The target is asparaginase from Colletotrichum siamense (the sequence may be one domain of it): MVNITSQILTSPSNKFSPDLLRDGLPRVDIVYSHTGSDGAIVRACVAAGARGIVSAGFGPGLGTPAEIAAFGEAIEDSNGQVTVVQSSRLGAGVVVDSKQHQKLGIIAGNDLNPQKARILLALCLANSWTHDQIRKTFELA
The starting design, a 64-residue minibinder: DDDDRELYIDPAFGPAPDRNGRPRRAIFFNARARRPGGPPREATFALDDDDFTDEDVLERLREV

Modelled complex:
Amino acid sequence: MVNITSQILTSPSNKFSPDLLRDGLPRVDIVYSHTGSDGAIVRACVAAGARGIVSAGFGPGLGTPAEIAAFGEAIEDSNGQVTVVQSSRLGAGVVVDSKQHQKLGIIAGNDLNPQKARILLALCLANSWTHDQIRKTFELA
Amino acid sequence: DDDDRELYIDPAFGPAPDRNGRPRRAIFFNARARRPGGPPREATFALDDDDFTDEDVLERLREV
Repeated sequence: MVNITSQILTSPSNKFSPDLLRDGLPRVDIVYSHTGSDGAIVRACVAAGARGIVSAGFGPGLGTPAEIAAFGEAIEDSNGQVTVVQSSRLGAGVVVDSKQHQKLGIIAGNDLNPQKARILLALCLANSWTHDQIRKTFELA
Repeated sequence: DDDDRELYIDPAFGPAPDRNGRPRRAIFFNARARRPGGPPREATFALDDDDFTDEDVLERLREV
């Protein structure tokens, strides 16, 4: 068994820049799902400079097929520089981490409500953490 | 504002009671600061309400 402390994911890159204290945290938006949701709001968030997007999806944390496709495009087109975290508009309950979401690179937000997932993601992005480091943060409580 | 400080943060989430004693999730972050010629400083903060803002976080970090 490899000792987890010898495999520390806390890299030198978790240094917080003084410019972020002046300029603010990385932009993270929340996208609220409804039965008619399409990808337009997701694309607007990306165009506005979002570094992260939290999906306030249906009960188990799913969005519409059009929204999910748009999240996948946001991740792909940015080469992973936009991070998407799955949450639920119900504000409670552990989200379902589907194979489809994993393939697209969507991170499951555990049982965090969208507001808390947004702040946690912004802090992770402020550290310039990798996708794996961010995913791990949302898995560990 | 101390532009020459080095600041490290370690965000996480976990349980915390609300004002009514019911369990809920809070965001935690440990902040460590190092200034030239100064002692190291460290603090841990909790954001346990849903109405906190980015400025609430930044204000806490500035205090380290």
Everything said here about structure and binding is what a prediction model leads us to expect, not a measurement, and real binding may differ.

Q: The starting design is the first incumbent. What happens when a candidate combines arginine 24 to glutamate, isoleucine 27 to lysine, aspartate 50 to glutamine and leucine 61 to phenylalanine?

A: It is predicted to bind much more weakly, so the incumbent stays. In the incumbent, strand residue Ile27 lies against the target's Leu112, Lys116, Ile119 and Leu120, while loop residue Asp50 forms a salt bridge with target Lys116. Helix residue Leu61 covers target Phe16 and Leu21, and Arg24 sits near Lys116, a like charge. The model finds no dependable placement for the new version, so its contacts cannot be read. A charged lysine probably suits the greasy surroundings of position 27 poorly, but the four swaps cannot be separated.

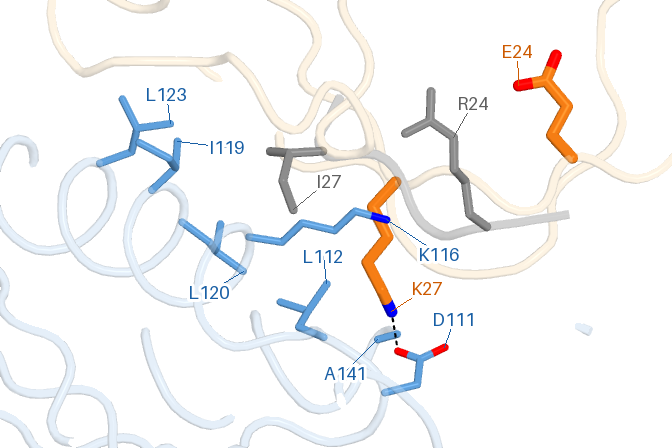
Close-up of isoleucine 27 to lysine and arginine 24 to glutamate, with the old side chains gray, the new ones orange and target residues, including Leu112, Lys116, Ile119 and Leu120, blue. Dashes in these pictures mark polar contacts in a single prediction; the discussion ignores those that don't recur across predictions.

Q: What if the incumbent instead takes arginine 5 to lysine, tyrosine 8 to lysine, isoleucine 27 to tyrosine and aspartate 50 to glycine?

A: This candidate is predicted to bind worse and is dropped. Tyr27 keeps target Leu112 and Leu120 but loses Lys116 and Ile119. Gly50 touches nothing steadily, so the salt bridge with target Lys116 and the hydrogen bond to Asn113 are gone. Lys8, on the first strand, still meets Asn14 but trades Lys15 for Phe16, and position 5 makes only slight contact either way. The binder also shifts, and Leu7 loses its backbone pairing with target Phe16. Glycine's lack of a charge for Lys116 may contribute.

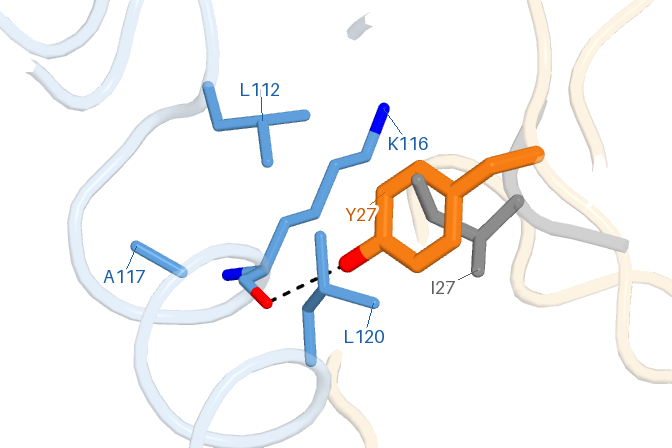
Close-up of isoleucine 27 to tyrosine, with the old binder laid onto the new pose and target residues Leu112, Lys116, Ala117 and Leu120.

Q: What does a single swap in the loop before the helix, phenylalanine 52 to histidine, do?

A: It is predicted to bind better, and it becomes the incumbent. The contacts do not explain why: Phe52 rests on target Lys116 and Ile119 and has a backbone hydrogen bond to Gln115, whereas His52 only grazes Arg118 and Ile119. Elsewhere, the binder's Pro11 gains contact with target Leu120. Histidine is more polar than phenylalanine, which may suit a spot with so little greasy contact.

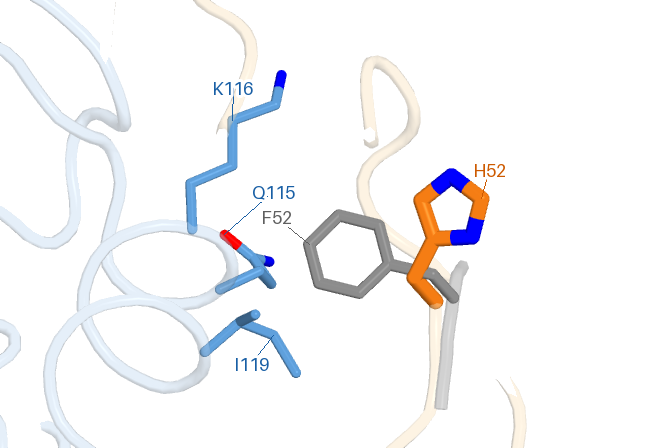
Close-up of phenylalanine 52 to histidine, with target residues Gln115, Lys116 and Ile119.

Q: With His52 in place, how does a candidate with tyrosine 8 to histidine, asparagine 30 to isoleucine, threonine 53 to aspartate and aspartate 56 to alanine fare?

A: A large predicted loss, so the incumbent stands. His8 swaps target Asn14 for Lys15, position 53 keeps its faint contact with Arg118 and Ile119, and positions 30 and 56 have no steady contact before or after. Asp49 even gains a salt bridge with target Lys116. Against that, Phe13 loses Asn110 and Phe138, and Arg25 loses Leu112. These modest changes do not account for so large a drop.

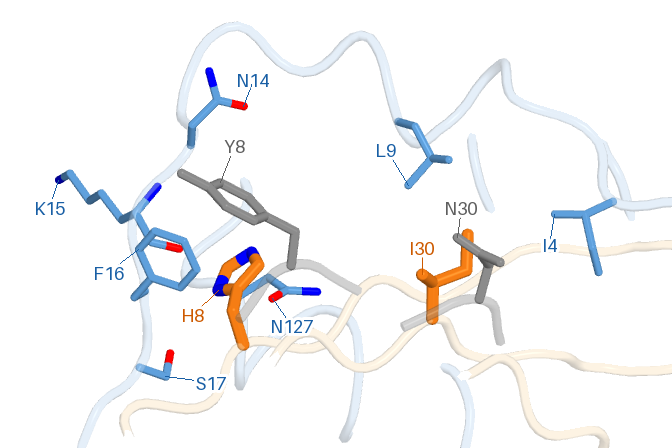
Close-up of tyrosine 8 to histidine and asparagine 30 to isoleucine, with target residues including Asn14, Lys15 and Phe16.

Q: And glutamate 6 to isoleucine, alone, on the first strand?

A: The swap is expected to reduce affinity, and it is not kept. Both side chains lie against target Lys15, so the local contact looks unchanged. Isoleucine, however, has no negative charge to offer that lysine, which may be part of the cost. Farther away, Phe13 loses target Asn110 and Phe138, and Arg25 loses Leu112.

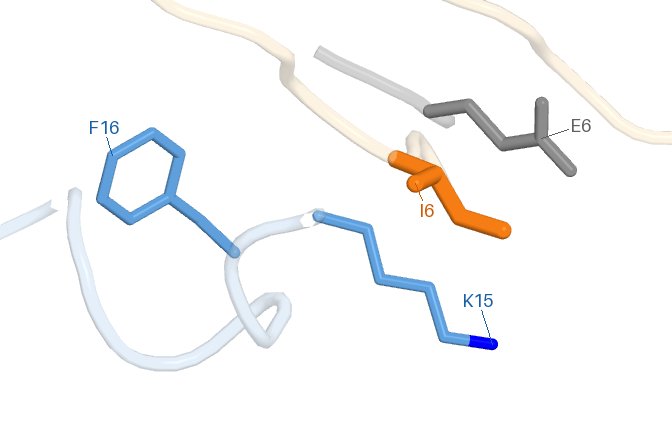
Close-up of glutamate 6 to isoleucine, with target residues Lys15 and Phe16.

Q: What follows from leucine 7 to arginine, proline 11 to alanine, leucine 58 to isoleucine and arginine 62 to valine together?

A: The candidate is predicted to bind more weakly than the incumbent, which remains. Leu7 pairs by backbone with target Phe16 and covers Leu21; Arg7 gains a salt bridge with Asp19 but lies near Arg22, a like charge. Ala11 pairs by backbone with Asn14 yet loses Leu120, Leu123 and Trp129. On the helix, Ile58 gives up Leu21, and Val62 loses a hydrogen bond to that residue's backbone. The binder shifts as well. Alanine's small size may leave the greasy patch at position 11 less covered, though no swap is isolated.

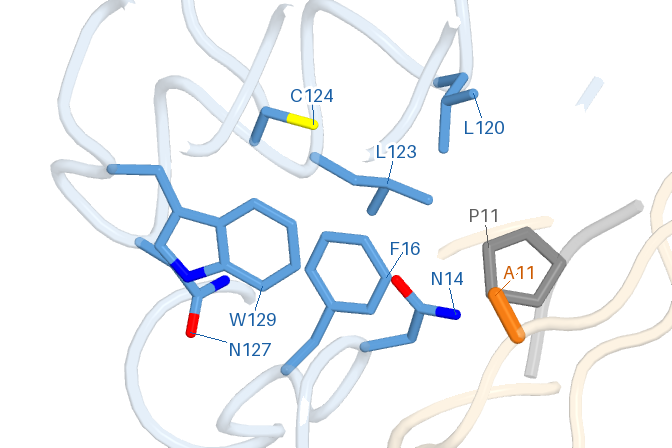
Close-up of proline 11 to alanine, with target residues including Leu120, Leu123 and Trp129.

Q: What if position 11 goes from proline to lysine, with aspartate 48 to asparagine, aspartate 50 to tyrosine and aspartate 54 to glutamine?

A: Affinity is expected to fall sharply, and the incumbent holds. It has Pro11 against target Leu120, Leu123 and Trp129, a backbone hydrogen bond from Asp48 to Lys116, and salt bridges from Asp50 to Lys116 and from helix residue Asp54 to Arg118. The new version has no trustworthy placement to compare. Removing three acids near basic target residues is a plausible cost, but lysine 11 may matter as much.

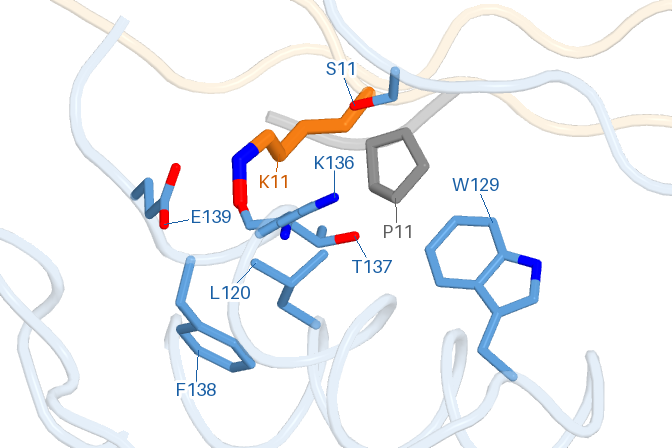
Close-up of proline 11 to lysine, with target residues including Leu120, Trp129 and Phe138.

Q: How about aspartate 1 to serine, arginine 5 to leucine, phenylalanine 28 to leucine and aspartate 48 to asparagine?

A: This one is predicted to bind far worse and is set aside. Leu5 gains contact with target Pro18, while positions 1 and 28 touch nothing steadily before or after. Asn48 loses the backbone hydrogen bond to Lys116 and merely grazes it, and Arg25 loses Asp111 and Leu112. Losing an acid near Lys116 may hurt, but the group cannot be untangled.

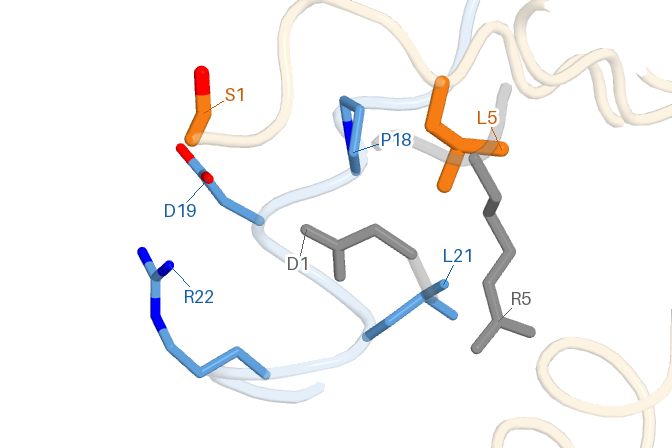
Close-up of arginine 5 to leucine and aspartate 1 to serine, with target residues Pro18, Asp19, Leu21 and Arg22.

Q: What do tyrosine 8 to histidine, aspartate 49 to glutamate, aspartate 54 to glutamate and leucine 61 to isoleucine do as a set?

A: The model again expects a large loss, and the incumbent is unchanged. Locally, little looks amiss: Glu54 keeps its salt bridge with target Arg118 and adds a hydrogen bond to the backbone of Leu25, Glu49 meets Lys116 more fully, and Ile61 still covers Leu21. His8 trades Asn14 for Lys15. Elsewhere, Arg25 loses its backbone hydrogen bond to Lys116 and Phe13 loses Asn110. The contacts leave most of the drop unexplained.

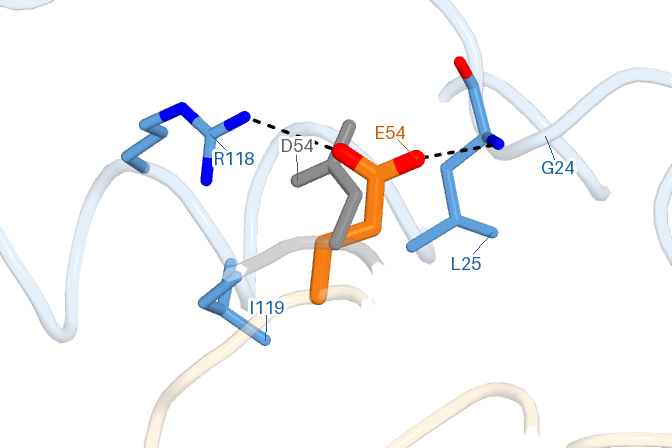
Close-up of aspartate 54 to glutamate, with target residues Gly24, Leu25, Arg118 and Ile119.

Q: What if the incumbent takes proline 11 to isoleucine, proline 15 to glutamate, phenylalanine 29 to leucine and aspartate 51 to asparagine?

A: The result is a predicted gain, and all four swaps carry forward beside His52. Ile11 pairs by backbone with target Ile8 and still covers Leu120 and Trp129, though not Leu123. Glu15 pairs by backbone with Asn3, and Phe13 now pairs with Thr5. Leu29 keeps Leu123, and position 51 touches nothing steadily. Proline lacks a backbone N–H, so removing two from the first strand may help it pair with the target, though the swaps are not tested apart.

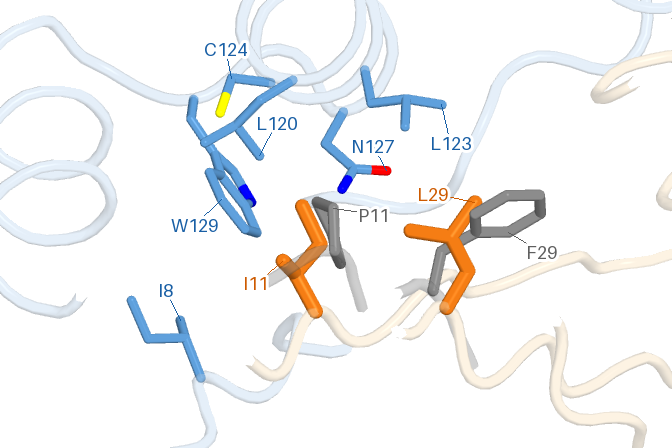
Close-up of proline 11 to isoleucine and phenylalanine 29 to leucine, with target residues including Ile8, Leu120, Leu123 and Trp129.

Q: On this new incumbent, what comes of aspartate 10 to methionine, arginine 25 to valine, valine 57 to tryptophan and leucine 58 to methionine?

A: Predicted binding is much weaker, so the candidate goes no further. Arg25, on the second strand, has a salt bridge with target Asp111 and a hydrogen bond to the backbone of Ala141; Val25 only lies against those residues and Leu112, while gaining a backbone hydrogen bond to Lys116. Met10 loses a hydrogen bond to the backbone of target Thr10, Trp57 just brushes Ile119, and Met58 loses Gly24. Valine's missing charge opposite Asp111 is one likely cost among several.

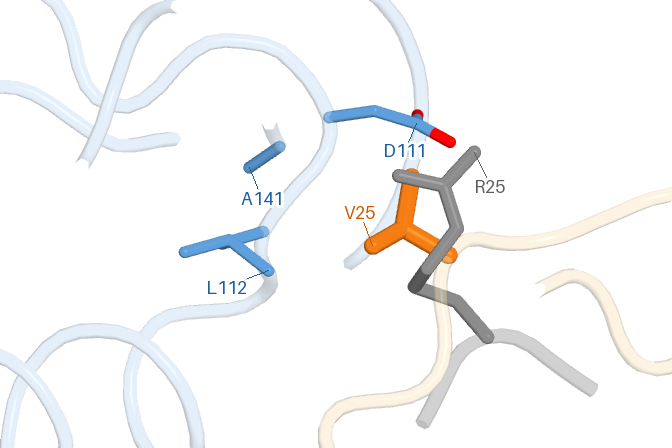
Close-up of arginine 25 to valine, with target residues Asp111, Leu112 and Ala141.

Q: What about arginine 5 to tyrosine, phenylalanine 13 to tyrosine, arginine 24 to tyrosine and leucine 47 to valine?

A: It is predicted to bind far more weakly, leaving the incumbent in place. Phe13 covers target Leu120, Thr137, Leu140 and Ala141 and pairs by backbone with Thr5 and Ser6. Tyr13 loses all of these and lies against Asp111, Leu112 and Lys116 as the binder shifts. Tyr24 has no steady contact, Tyr5 only grazes Leu21, and Val47 keeps Ile119. Tyrosine's added polar group may fit phenylalanine's greasy site poorly, but the swaps arrive together.

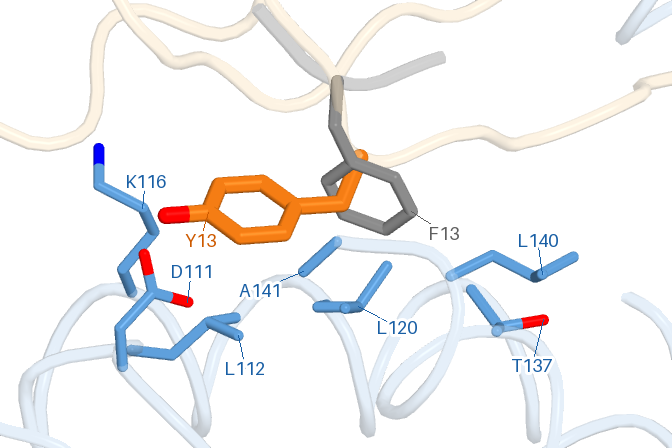
Close-up of phenylalanine 13 to tyrosine, with target residues including Asp111, Lys116, Leu120, Leu140 and Ala141.

Q: What does phenylalanine 28 to leucine do by itself, on the second strand?

A: Predicted affinity is about the same, and the incumbent stays. Leu28 keeps target Ile4 but loses Val2. Small exchanges occur elsewhere: Asp10 gains a hydrogen bond to Ser13, while Ile11 loses its backbone pairing with Ile8. Both side chains are greasy, which may be why the smaller one is tolerated.

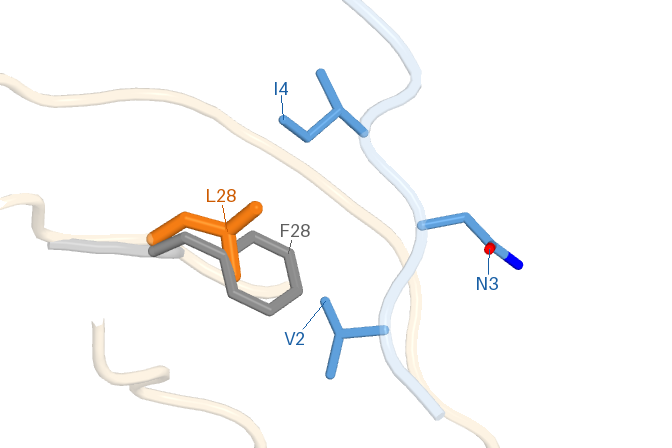
Close-up of phenylalanine 28 to leucine, with target residues Val2, Asn3 and Ile4.

Q: What if proline 23 becomes leucine, glycine 38 glutamate, alanine 43 leucine and threonine 44 serine?

A: The set is expected to enhance affinity, and the candidate becomes the incumbent with all four swaps. Only Leu23 reaches the target, lightly touching Met1; the other three have no steady contact. Elsewhere, Asp3 gains Pro18 and Arg25 gains a hydrogen bond to the backbone of Leu140, but the salt bridges from Arg25 to Asp111 and from Asp50 to Lys116 disappear. The contacts do not clearly explain the gain.

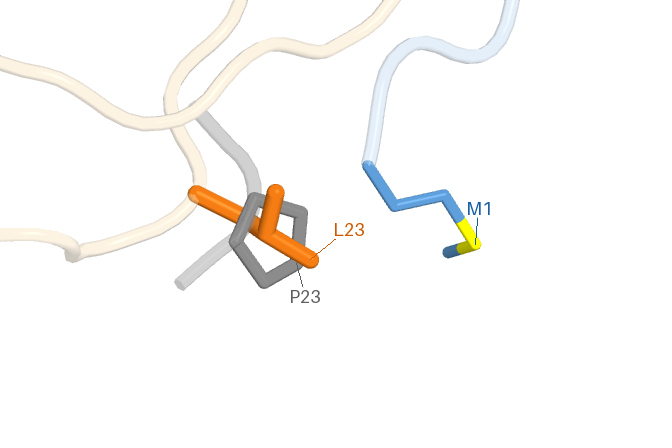
Close-up of proline 23 to leucine, with target residue Met1.

Q: Next come tyrosine 8 to asparagine, isoleucine 11 to arginine, proline 17 to glutamate and aspartate 48 to threonine. What is the effect?

A: The candidate is predicted to bind much worse, and the incumbent is kept. There, Ile11 covers target Leu120 and pairs by backbone with Ile8, and Tyr8 lies against Asn14 and Lys15. Pro17 and Asp48 make only light contact, with Met1 and Lys116. No reliable placement emerges for the new version. A charged arginine beside Leu120 is a likely problem, though not an isolated one.

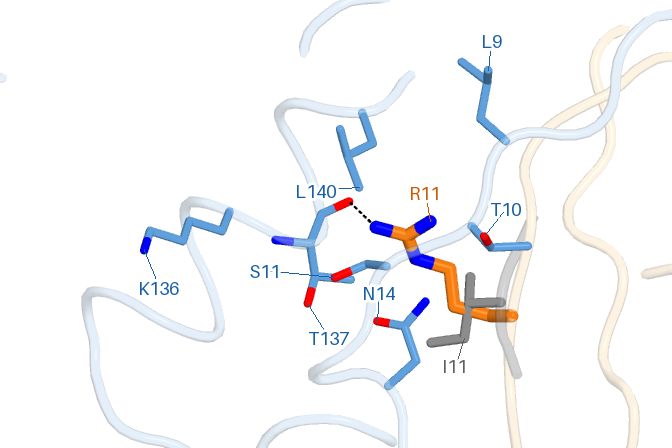
Close-up of isoleucine 11 to arginine, with target residues including Leu9, Asn14, Thr137 and Leu140.

Q: And arginine 5 to glycine, phenylalanine 13 to glutamine, arginine 25 to leucine and phenylalanine 28 to tyrosine?

A: A steep predicted loss rules this candidate out. The incumbent's Phe13 covers target Ile8, Leu120, Leu140 and Ala141, and its Arg25 hydrogen-bonds to Thr5 and to the backbone of Leu140 and Ala141. Arg5 rests on Leu21, and Phe28 on Val2 and Ile4. The model cannot settle the new version against the target. Polar glutamine probably suits Phe13's greasy site badly, but the other swaps may share the blame.

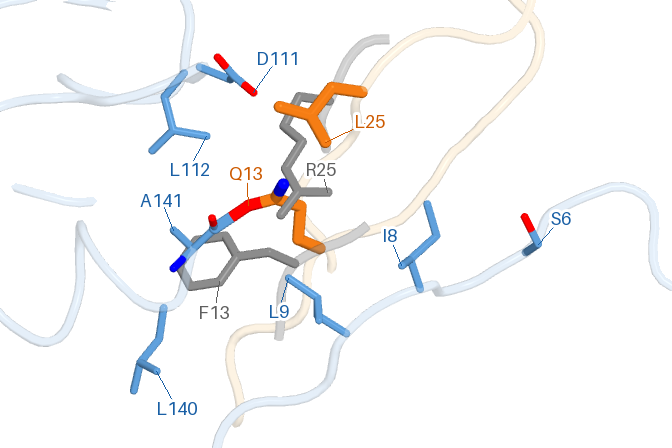
Close-up of phenylalanine 13 to glutamine and arginine 25 to leucine, with target residues including Ile8, Asp111, Leu140 and Ala141.

Q: What does glutamate 15 to aspartate do alone?

A: It leaves predicted binding about level, so the incumbent is retained. Asp15 keeps the backbone pairing with target Asn3, which may be why so little changes. It does sit near Asp111, a like charge, and Arg25 loses its hydrogen bonds to Thr5 and to the backbone of Leu140.

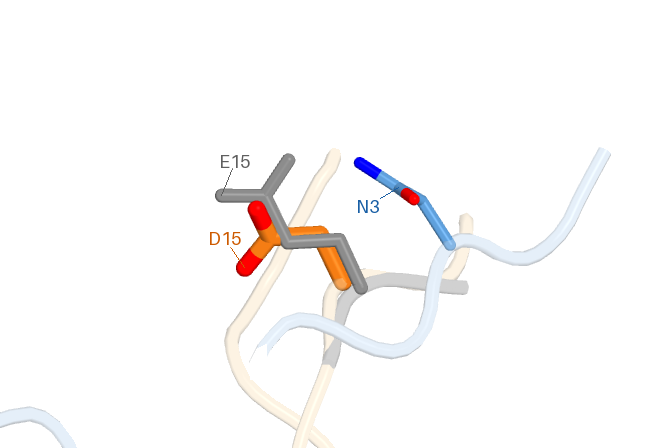
Close-up of glutamate 15 to aspartate, with target residue Asn3.

Q: Which design is the overall best?

A: It is the incumbent carrying His52, Ile11, Glu15, Leu29, Asn51, Leu23, Glu38, Leu43 and Ser44, predicted to bind far more tightly than the starting design.
The final design: DDDDRELYIDIAFGEAPDRNGRLRRAIFLNARARRPGEPPRELSFALDDDNHTDEDVLERLREV

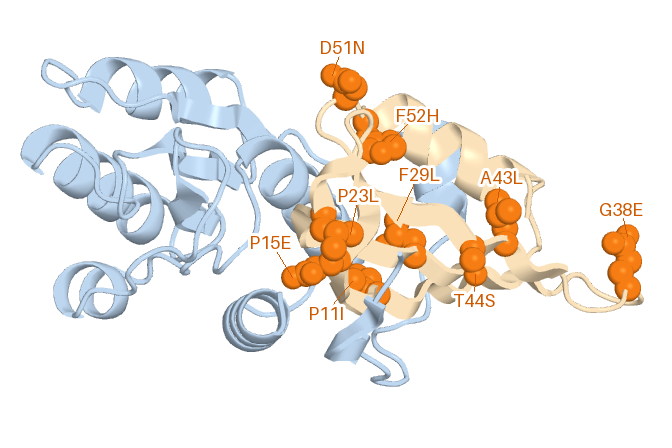
The whole final complex, with the target pale blue, the binder pale orange and the side chains that differ from the start shown as orange spheres.

Q: What does this target want from a binder?

A: The predictions favor a first strand that pairs by backbone with the target's Asn3 to Ile8 stretch and with Asn14 and Phe16, with greasy side chains facing the target. Position 13 favors phenylalanine, since tyrosine and glutamine both appear in much weaker candidates. Position 11 favors isoleucine over lysine or arginine. Leucines at 7, 58 and 61 and isoleucine at 27 cover greasy target surface, and every candidate that replaces one of them is predicted to bind worse, always in company with other swaps.

Around that core, the predictions favor charge and polarity matched to the target: aspartate at 54 for Arg118, aspartate at 50 for Asn113 and Gln115, and arginine at 25 near Asp111 and the chain end. Glutamate at 6, near Lys15, has firmer support, because its swap is tested alone. So does histidine over phenylalanine at 52, though its contacts do not say why. Position 28 accepts phenylalanine or leucine, and position 15 glutamate or aspartate, with little change. What to avoid, on this evidence, is placing charged or polar side chains on the greasy patch around Leu120 and Leu140, or stripping acids that face Lys116 and Arg118. Most of these lessons rest on grouped swaps, so they remain leanings rather than rules.